# Minibinder design against a bacterial methylated-DNA--[protein]-cysteine S-methyltransferase

Target sequence: MPAHDVILTAPMCRLGASFTGGALTRLDFLPLDTPVSTQLDARARQLARELDAYWQNPAHPIDVLFVPQGTPFQLRVWRTLMAIPAGQQTTYGTLAKLLGTAPRAVGQACGANPLPILIPCHRVVAASGLGGFMHSSSGAPLDVKTWLLAHERRAD

Starting binder, 70 residues: MTEEELKEKFSKMNAEEFEAAKKEVEENGVSKGRLRKQLSALEKSEFPPTVKLATARFRFQAKIQELLAQ

Here is the predicted structure of the unmutated complex.
Amino acid sequence: MPAHDVILTAPMCRLGASFTGGALTRLDFLPLDTPVSTQLDARARQLARELDAYWQNPAHPIDVLFVPQGTPFQLRVWRTLMAIPAGQQTTYGTLAKLLGTAPRAVGQACGANPLPILIPCHRVVAASGLGGFMHSSSGAPLDVKTWLLAHERRAD
Amino acid sequence: MTEEELKEKFSKMNAEEFEAAKKEVEENGVSKGRLRKQLSALEKSEFPPTVKLATARFRFQAKIQELLAQ
């Protein structure tokens, strides 16, 4: 596992964040019993403030520096995800048609998302259910996906 | 109209305003060719440096794609 620069609280999990310089490059979901960081530098304080605002209002326009890295295809998928507003959902099939590709390829790119929440891959579901989340089809990752979707509906 | 002006105008539209903007574009001579050129330039640009700017940019791009599909 890559080391995280900071571990922050969230309502349903812990969040491990990694930065390159001042820019966020990775966000990981961690178990609730993961020890949180006691000292935050300026970049981590900004991330914590913006996430706290999102926990209060899922439509909050999060304002942090980030550098998502991936293949050209992954970046195309992630751009499309960022256009989906909180409280809305689409399907892997709908995105695949939009992007001229197969739903499995969209699913792989969604699973490779280095910055969940910020690049909202949780807003993409299967036609018959939630589908996967962060390369998983069951268990704790799907609990986070369910929580995020429910959170985004409640703020309306 | 500049890229930034189009970005701001279309990213904040509701459905009725979007239809009015589409009609205005068709009547005032802004062609689908010009919109395709603008979309191509946006797609080639680097990821904006913040989540907020990237979100606004990609919602604007999605609205241009929607306009071009009609």

The site on this methyltransferase combines a loop running from P61 to P68 with a helix carrying L75, W78, R79, M82 and A83. Target I84, P85, A86, L118 and R123 complete it.

The binder meets the site with helix 4 and the loop leading into it. Its P49, V51 and K52 form backbone-to-backbone hydrogen bonds with target F66, V64 and I62, respectively. Binder F47 and A54 touch both the target loop and the target helix, while binder F58 and R59 lie along that helix and its end.

All effects on binding described here, like the structures themselves, are computed by a structure prediction model and have not been measured in a laboratory. Each design is made from the baseline, meaning the best design so far, and compared with it. Mutations are always in the binder.

## F47A

The F47A design ranks far worse than the baseline. In the binder loop, F47 rests against target F66, P68, L75, R79 and M82, a largely hydrophobic patch. With alanine, the binder cannot be placed reliably, probably because a methyl group leaves most of that patch uncovered.

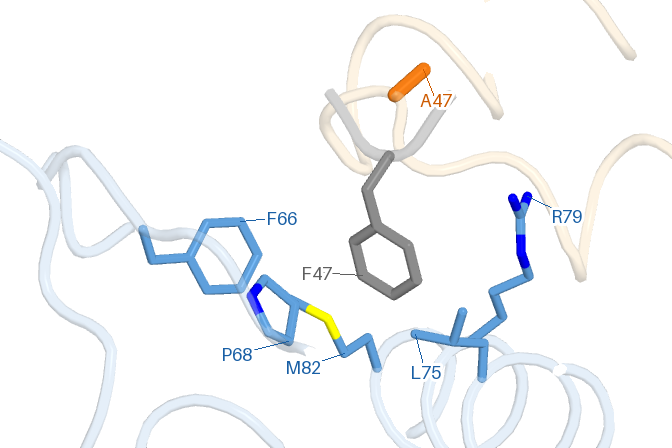
F47A laid onto the baseline pose, with the old side chain in gray, the new one in orange and target F66, P68, L75, R79 and M82 in blue. In every panel, a dashed line is a polar contact in that particular model; the description keeps to bonds found in a majority of the models.

## F47N

Predicted binding is weaker with F47N, and again no dependable binding mode emerges. Asparagine is larger than alanine, but its polar amide is likely a poor substitute for a phenyl ring against target F66, L75 and M82.

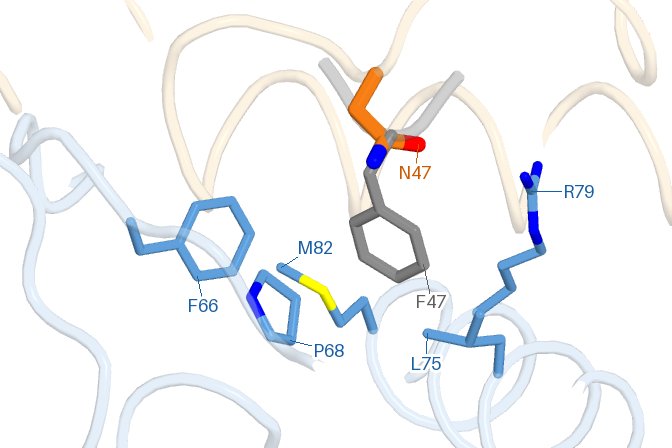
F47N superposed on the baseline pose, beside target F66, P68, L75, R79 and M82.

## T55R

T55R has a negative predicted effect. The threonine, in binder helix 4, only grazes target M82, yet its replacement leaves the binder's position uncertain. There is little contact to lose here, so the cost may come from fitting a long, charged side chain beside a hydrophobic surface.

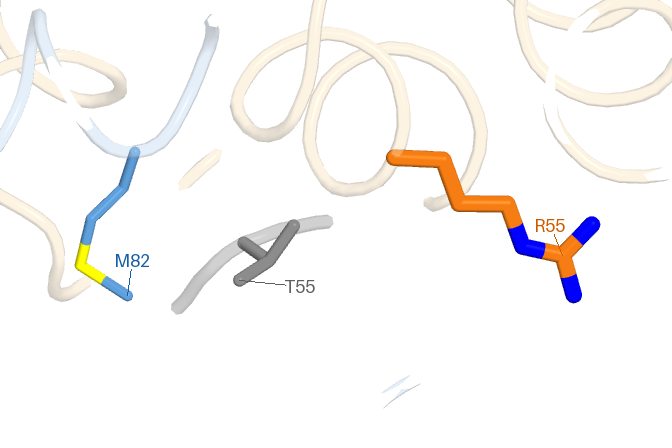
T55R laid onto the baseline pose, near target M82.

## E43A, F47D and Q61M

Together, E43A, F47D and Q61M are predicted to be severely damaging, and the modelled complex is unreliable. In the baseline, binder E43 in helix 3 and Q61 in helix 4 merely brush target R79. A carboxylate in the hydrophobic patch that held binder F47 is the likeliest cause, consistent with the single mutations there, though this design does not isolate it.

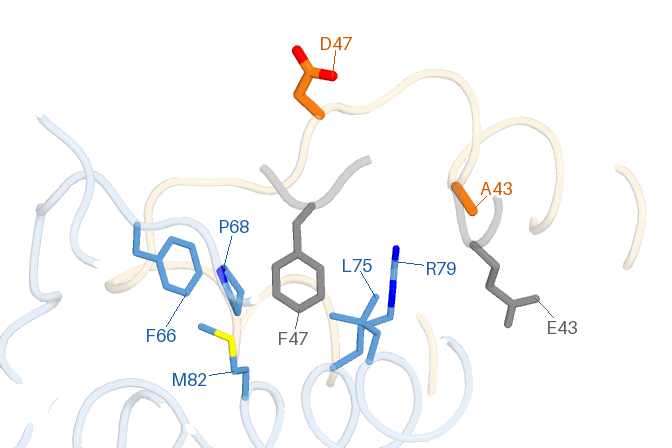
F47D and E43A overlaid on the baseline pose, with target F66, P68, L75, R79 and M82.

## V51Q, T55P and F58Y

Predicted affinity falls sharply with V51Q, T55P and F58Y, all in helix 4, and the binder finds no clear placement. Baseline V51 nestles among target I62, V64, F66 and L118, and baseline F58 lies on target R79 and M82. Glutamine brings polarity to a hydrophobic cluster, proline can disrupt a helix, and tyrosine adds a hydroxyl. Any of these could contribute.

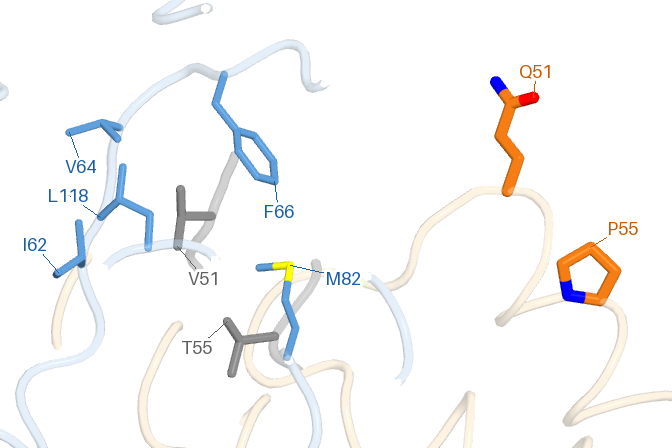
V51Q and T55P laid onto the baseline pose, with target I62, V64, F66, M82 and L118.

## L42P

The L42P design ranks far worse. The leucine, in binder helix 3, has only marginal contact with target R79, but the mutant yields no trustworthy complex. Proline lacks the backbone NH that a helix needs, so it may distort the structure leading into the binding loop.

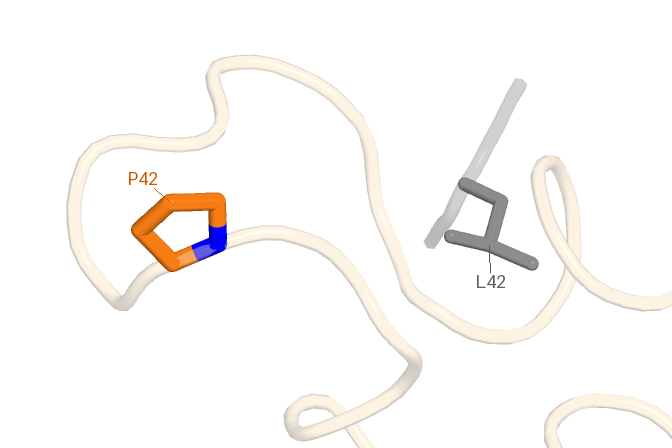
L42P superposed on the baseline pose, with no target residue close enough to draw.

## F47L, V51E and F58I

With F47L, V51E and F58I, predicted binding is much weaker and the binder's orientation is unresolved. The design removes aromatic rings that lie on target R79 and M82, and introduces a charge where valine met target I62, V64, F66 and L118. Both lost packing and a buried charge are plausible costs, but their shares cannot be separated.

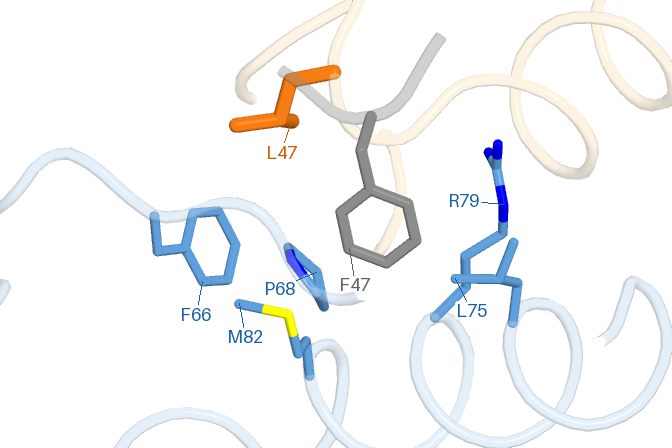
F47L overlaid on the baseline pose, among target F66, P68, L75, R79 and M82.

## F47W

Predicted affinity rises with F47W, and this design becomes the baseline. Tryptophan keeps the loop's contacts with target F66, P68, L75, R79 and M82 and also reaches target W78. The larger ring seems to fill the patch more completely, outweighing the loss in this model of a backbone hydrogen bond between binder S45 and target R79.

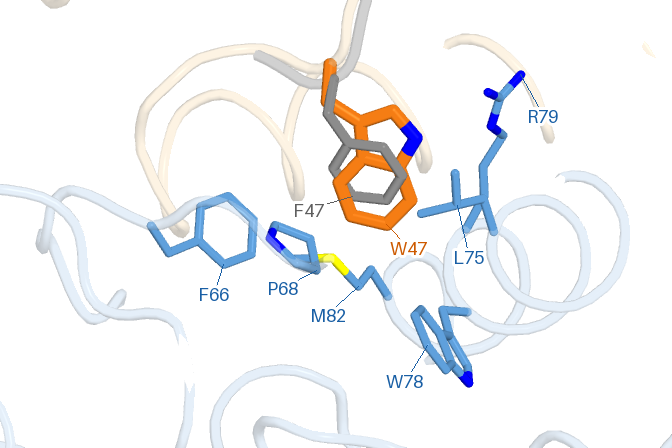
F47W with target F66, P68, L75, W78, R79 and M82.

## R34E

R34E is predicted to be tolerated, ranking about level with the baseline, and is not kept. Neither side chain at this helix 3 position has a lasting contact with the target, which may be why reversing the charge matters so little.

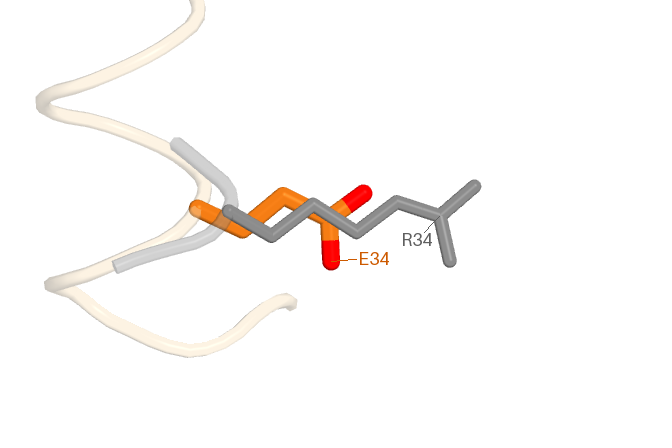
R34E, with no target residue near enough to show.

## N14S, K22I and R57M

The design with N14S, K22I and R57M ranks far better and becomes the baseline. These positions, in a loop, helix 2 and helix 4 respectively, make no consistent target contact before or after. Elsewhere, a backbone hydrogen bond to target R79 shifts from binder E43 to L42. Direct contacts do not explain so large a gain. The mutations may stabilize the binder's fold, but none can be credited individually.

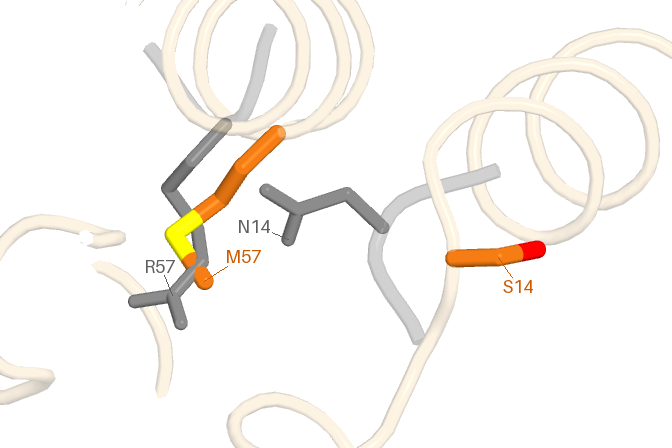
N14S and R57M, with the old binder laid onto the new pose and no target residue in drawing range.

## A62Q

Predicted binding is essentially unchanged by A62Q, so the baseline stays. The alanine in helix 4 scarcely reaches target A83, whereas glutamine packs against it. That extra contact appears to be worth little.

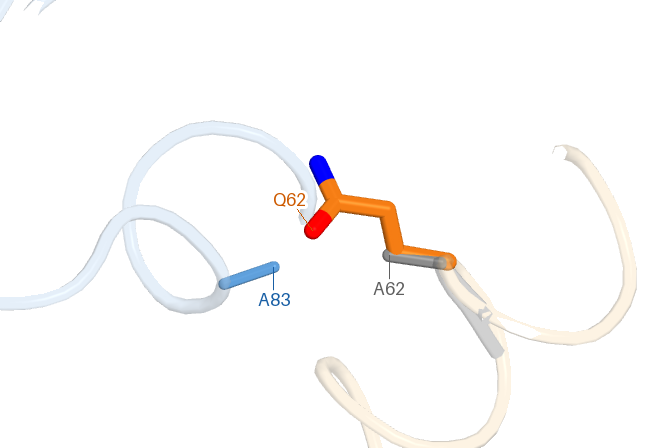
A62Q next to target A83.

## W47M, A54M and F58Y

The predicted effect of W47M, A54M and F58Y is strongly negative. Binder M47 holds only target P68 and L75, giving up F66, W78, R79 and M82. In helix 4, binder M54 adds target R79 to its contacts, while binder Y58 loses target M82. The hydrogen bonds from binder L42 and Q61 to target R79 also disappear. Added bulk at position 54 apparently cannot replace the aromatic packing, although no mutation is isolated here.

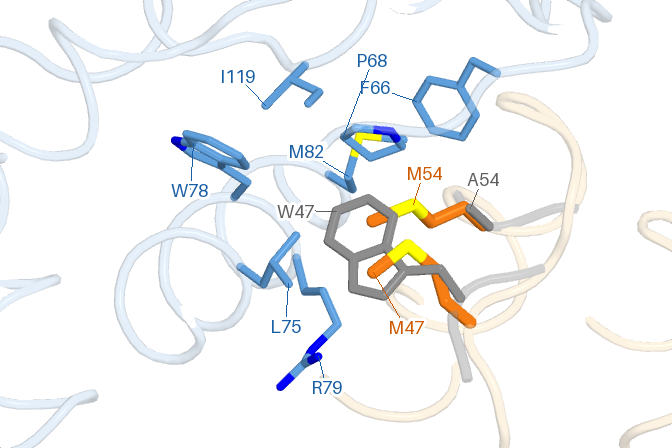
W47M and A54M with target F66, P68, L75, W78, R79, M82 and I119.

## L42I

L42I ranks about the same as the baseline and is not carried forward. Both residues support the backbone hydrogen bond from helix 3 to target R79. Unlike proline, isoleucine presumably preserves the local helix, suggesting that backbone shape matters more here than the exact side chain.

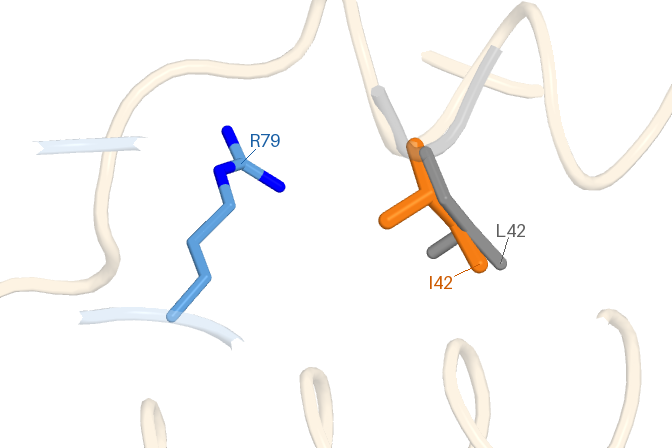
L42I beside target R79.

## V51F

V51F is predicted to be highly damaging. At the start of helix 4, phenylalanine keeps the backbone hydrogen bond to target V64 and still touches target I62, F66 and L118. However, it trades packing on target V64 for M82, and binder A54 loses its own contact with that methionine. The ring is probably too large for a space that suits valine, even though both are hydrophobic.

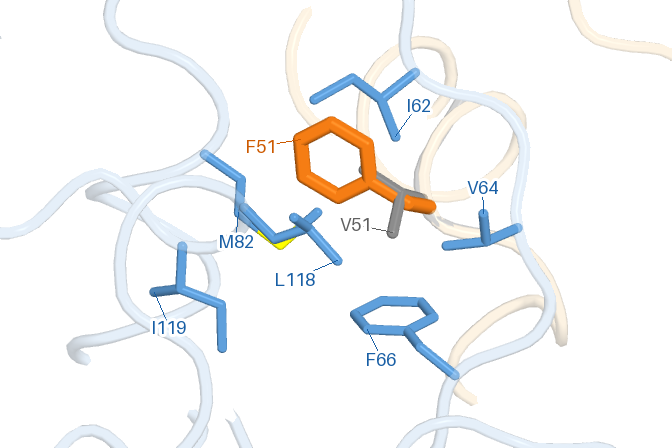
V51F among target I62, V64, F66, M82, L118 and I119.

## E43Q, F58D and R59K

Combining E43Q, F58D and R59K makes predicted binding much weaker. Binder Q43 has no stable target contact. Binder D58 stays against target R79 and M82 and forms a salt bridge with the arginine. Binder K59 keeps target A83 but loses both target P85 and the close approach to the like-charged target R123.

Binder A54 also leaves target M82, and binder Q61 loses its hydrogen bond to target R79. The charges look better matched, but this seemingly fails to make up for the lost packing.

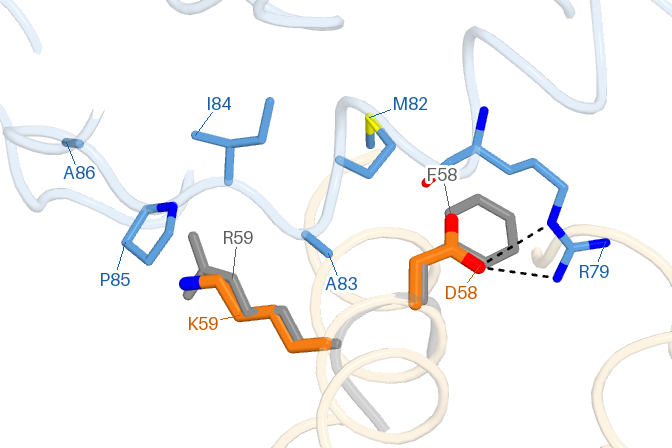
R59K and F58D with target R79, M82, A83, I84, P85 and A86.

## Q61Y

The predicted effect of Q61Y is neutral, leaving the baseline in place. In this baseline, Q61 in helix 4 hydrogen bonds to target R79. Tyrosine does the same and packs against the arginine too, but binder L42 loses its backbone bond to it. The gain and loss may cancel.

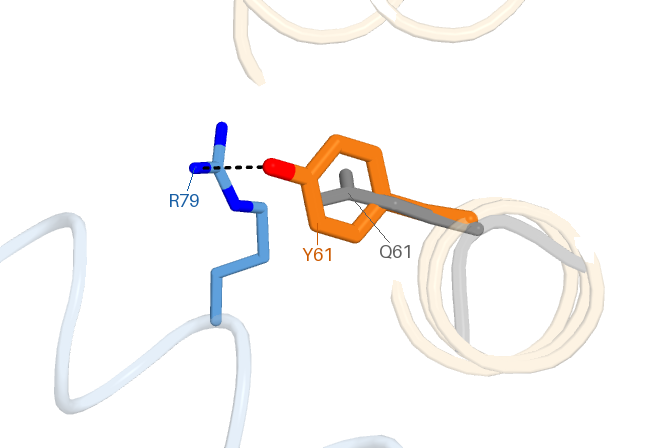
Q61Y alongside target R79.

## S45W

Predicted affinity falls with S45W. In the current baseline, this loop serine again has a backbone hydrogen bond to target R79, whereas tryptophan makes only glancing contact. Binder W47 gains a contact with target I119, hinting that the bulky newcomer shifts the loop at the expense of that bond.

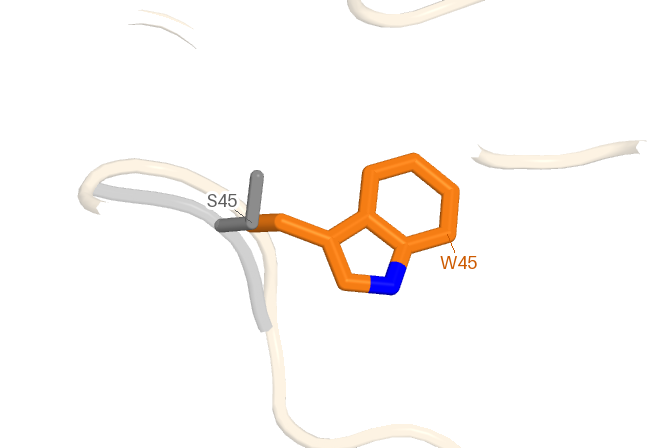
S45W, with no target residue close enough to include.

## K52Y

K52Y leaves predicted affinity about where it was and is not adopted. Like lysine, tyrosine at this helix 4 position lies against target P61 and D63, but a backbone hydrogen bond to target D63 replaces the one to I62. Binder T50 gains a hydrogen bond to target D63 while losing its packing on V64 and L65. Binder V51 also stops packing on target V64, and binder W47 reaches target I119. The rearrangement looks like an even exchange.

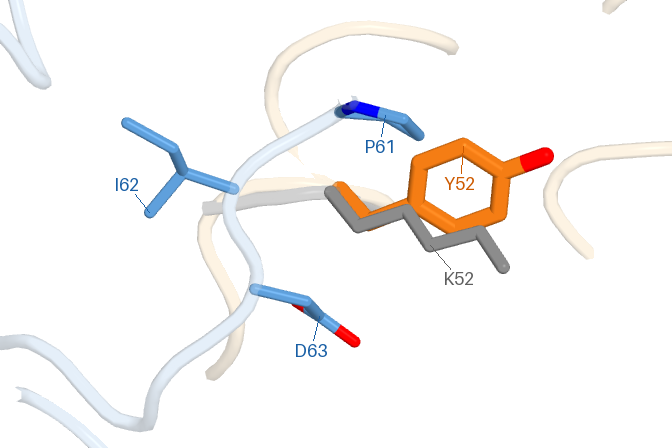
K52Y with target P61, I62 and D63.

## S45A, K52R and F58I

The design carrying S45A, K52R and F58I ranks far worse. Binder A45 loses the loop's hydrogen bond to target R79, while binder R52 keeps the lysine's contacts. Binder I58 still meets target R79 and M82 and adds A83. Nearby, binder T50 gains a hydrogen bond to target D63, but binder V51 and A54 stop packing on target V64 and M82, respectively. The contacts point toward positions 45 and 58 more than 52, without establishing a single cause.

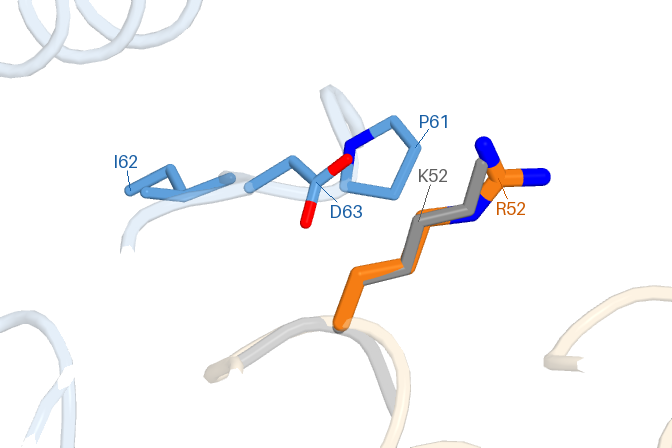
K52R with target P61, I62 and D63.

## The final design

The best design overall carries N14S, K22I, F47W and R57M. It ranks far better than the starting binder, and its interface is predicted with confidence.

Final sequence: MTEEELKEKFSKMSAEEFEAAIKEVEENGVSKGRLRKQLSALEKSEWPPTVKLATAMFRFQAKIQELLAQ

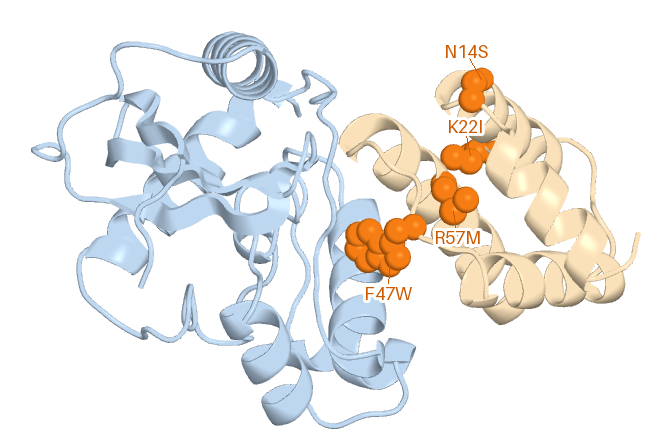
The whole final complex, with the target in pale blue, the binder in pale orange and side chains that differ from the start as orange spheres.

## What this target wants from a binder

The predictions favor a large aromatic residue at binder position 47, between the target's loop and helix. Tryptophan, which reaches target W78, ranks above phenylalanine, while alanine and asparagine rank below it. At position 51 they favor a compact hydrophobic side chain such as valine, within a segment from 49 to 52 whose backbone pairs with target I62, V64 and F66.

Along the target helix, the favored arrangement has binder A54 and F58 against target M82, with binder L42, S45 and Q61 hydrogen bonding to target R79. Every design replacing binder F58 ranks far worse, though always alongside other mutations. Away from the interface, binder S14, I22 and M57 are favored as a set, while the substitutions tried singly at 34, 52, 61 and 62 make little difference.

The predictions argue against proline at 42, tryptophan at 45, phenylalanine at 51 and arginine at 55. Less directly, they disfavor polar or charged residues at 51 and 58. An added contact or salt bridge is no assurance of stronger predicted binding, especially when existing packing is lost with it.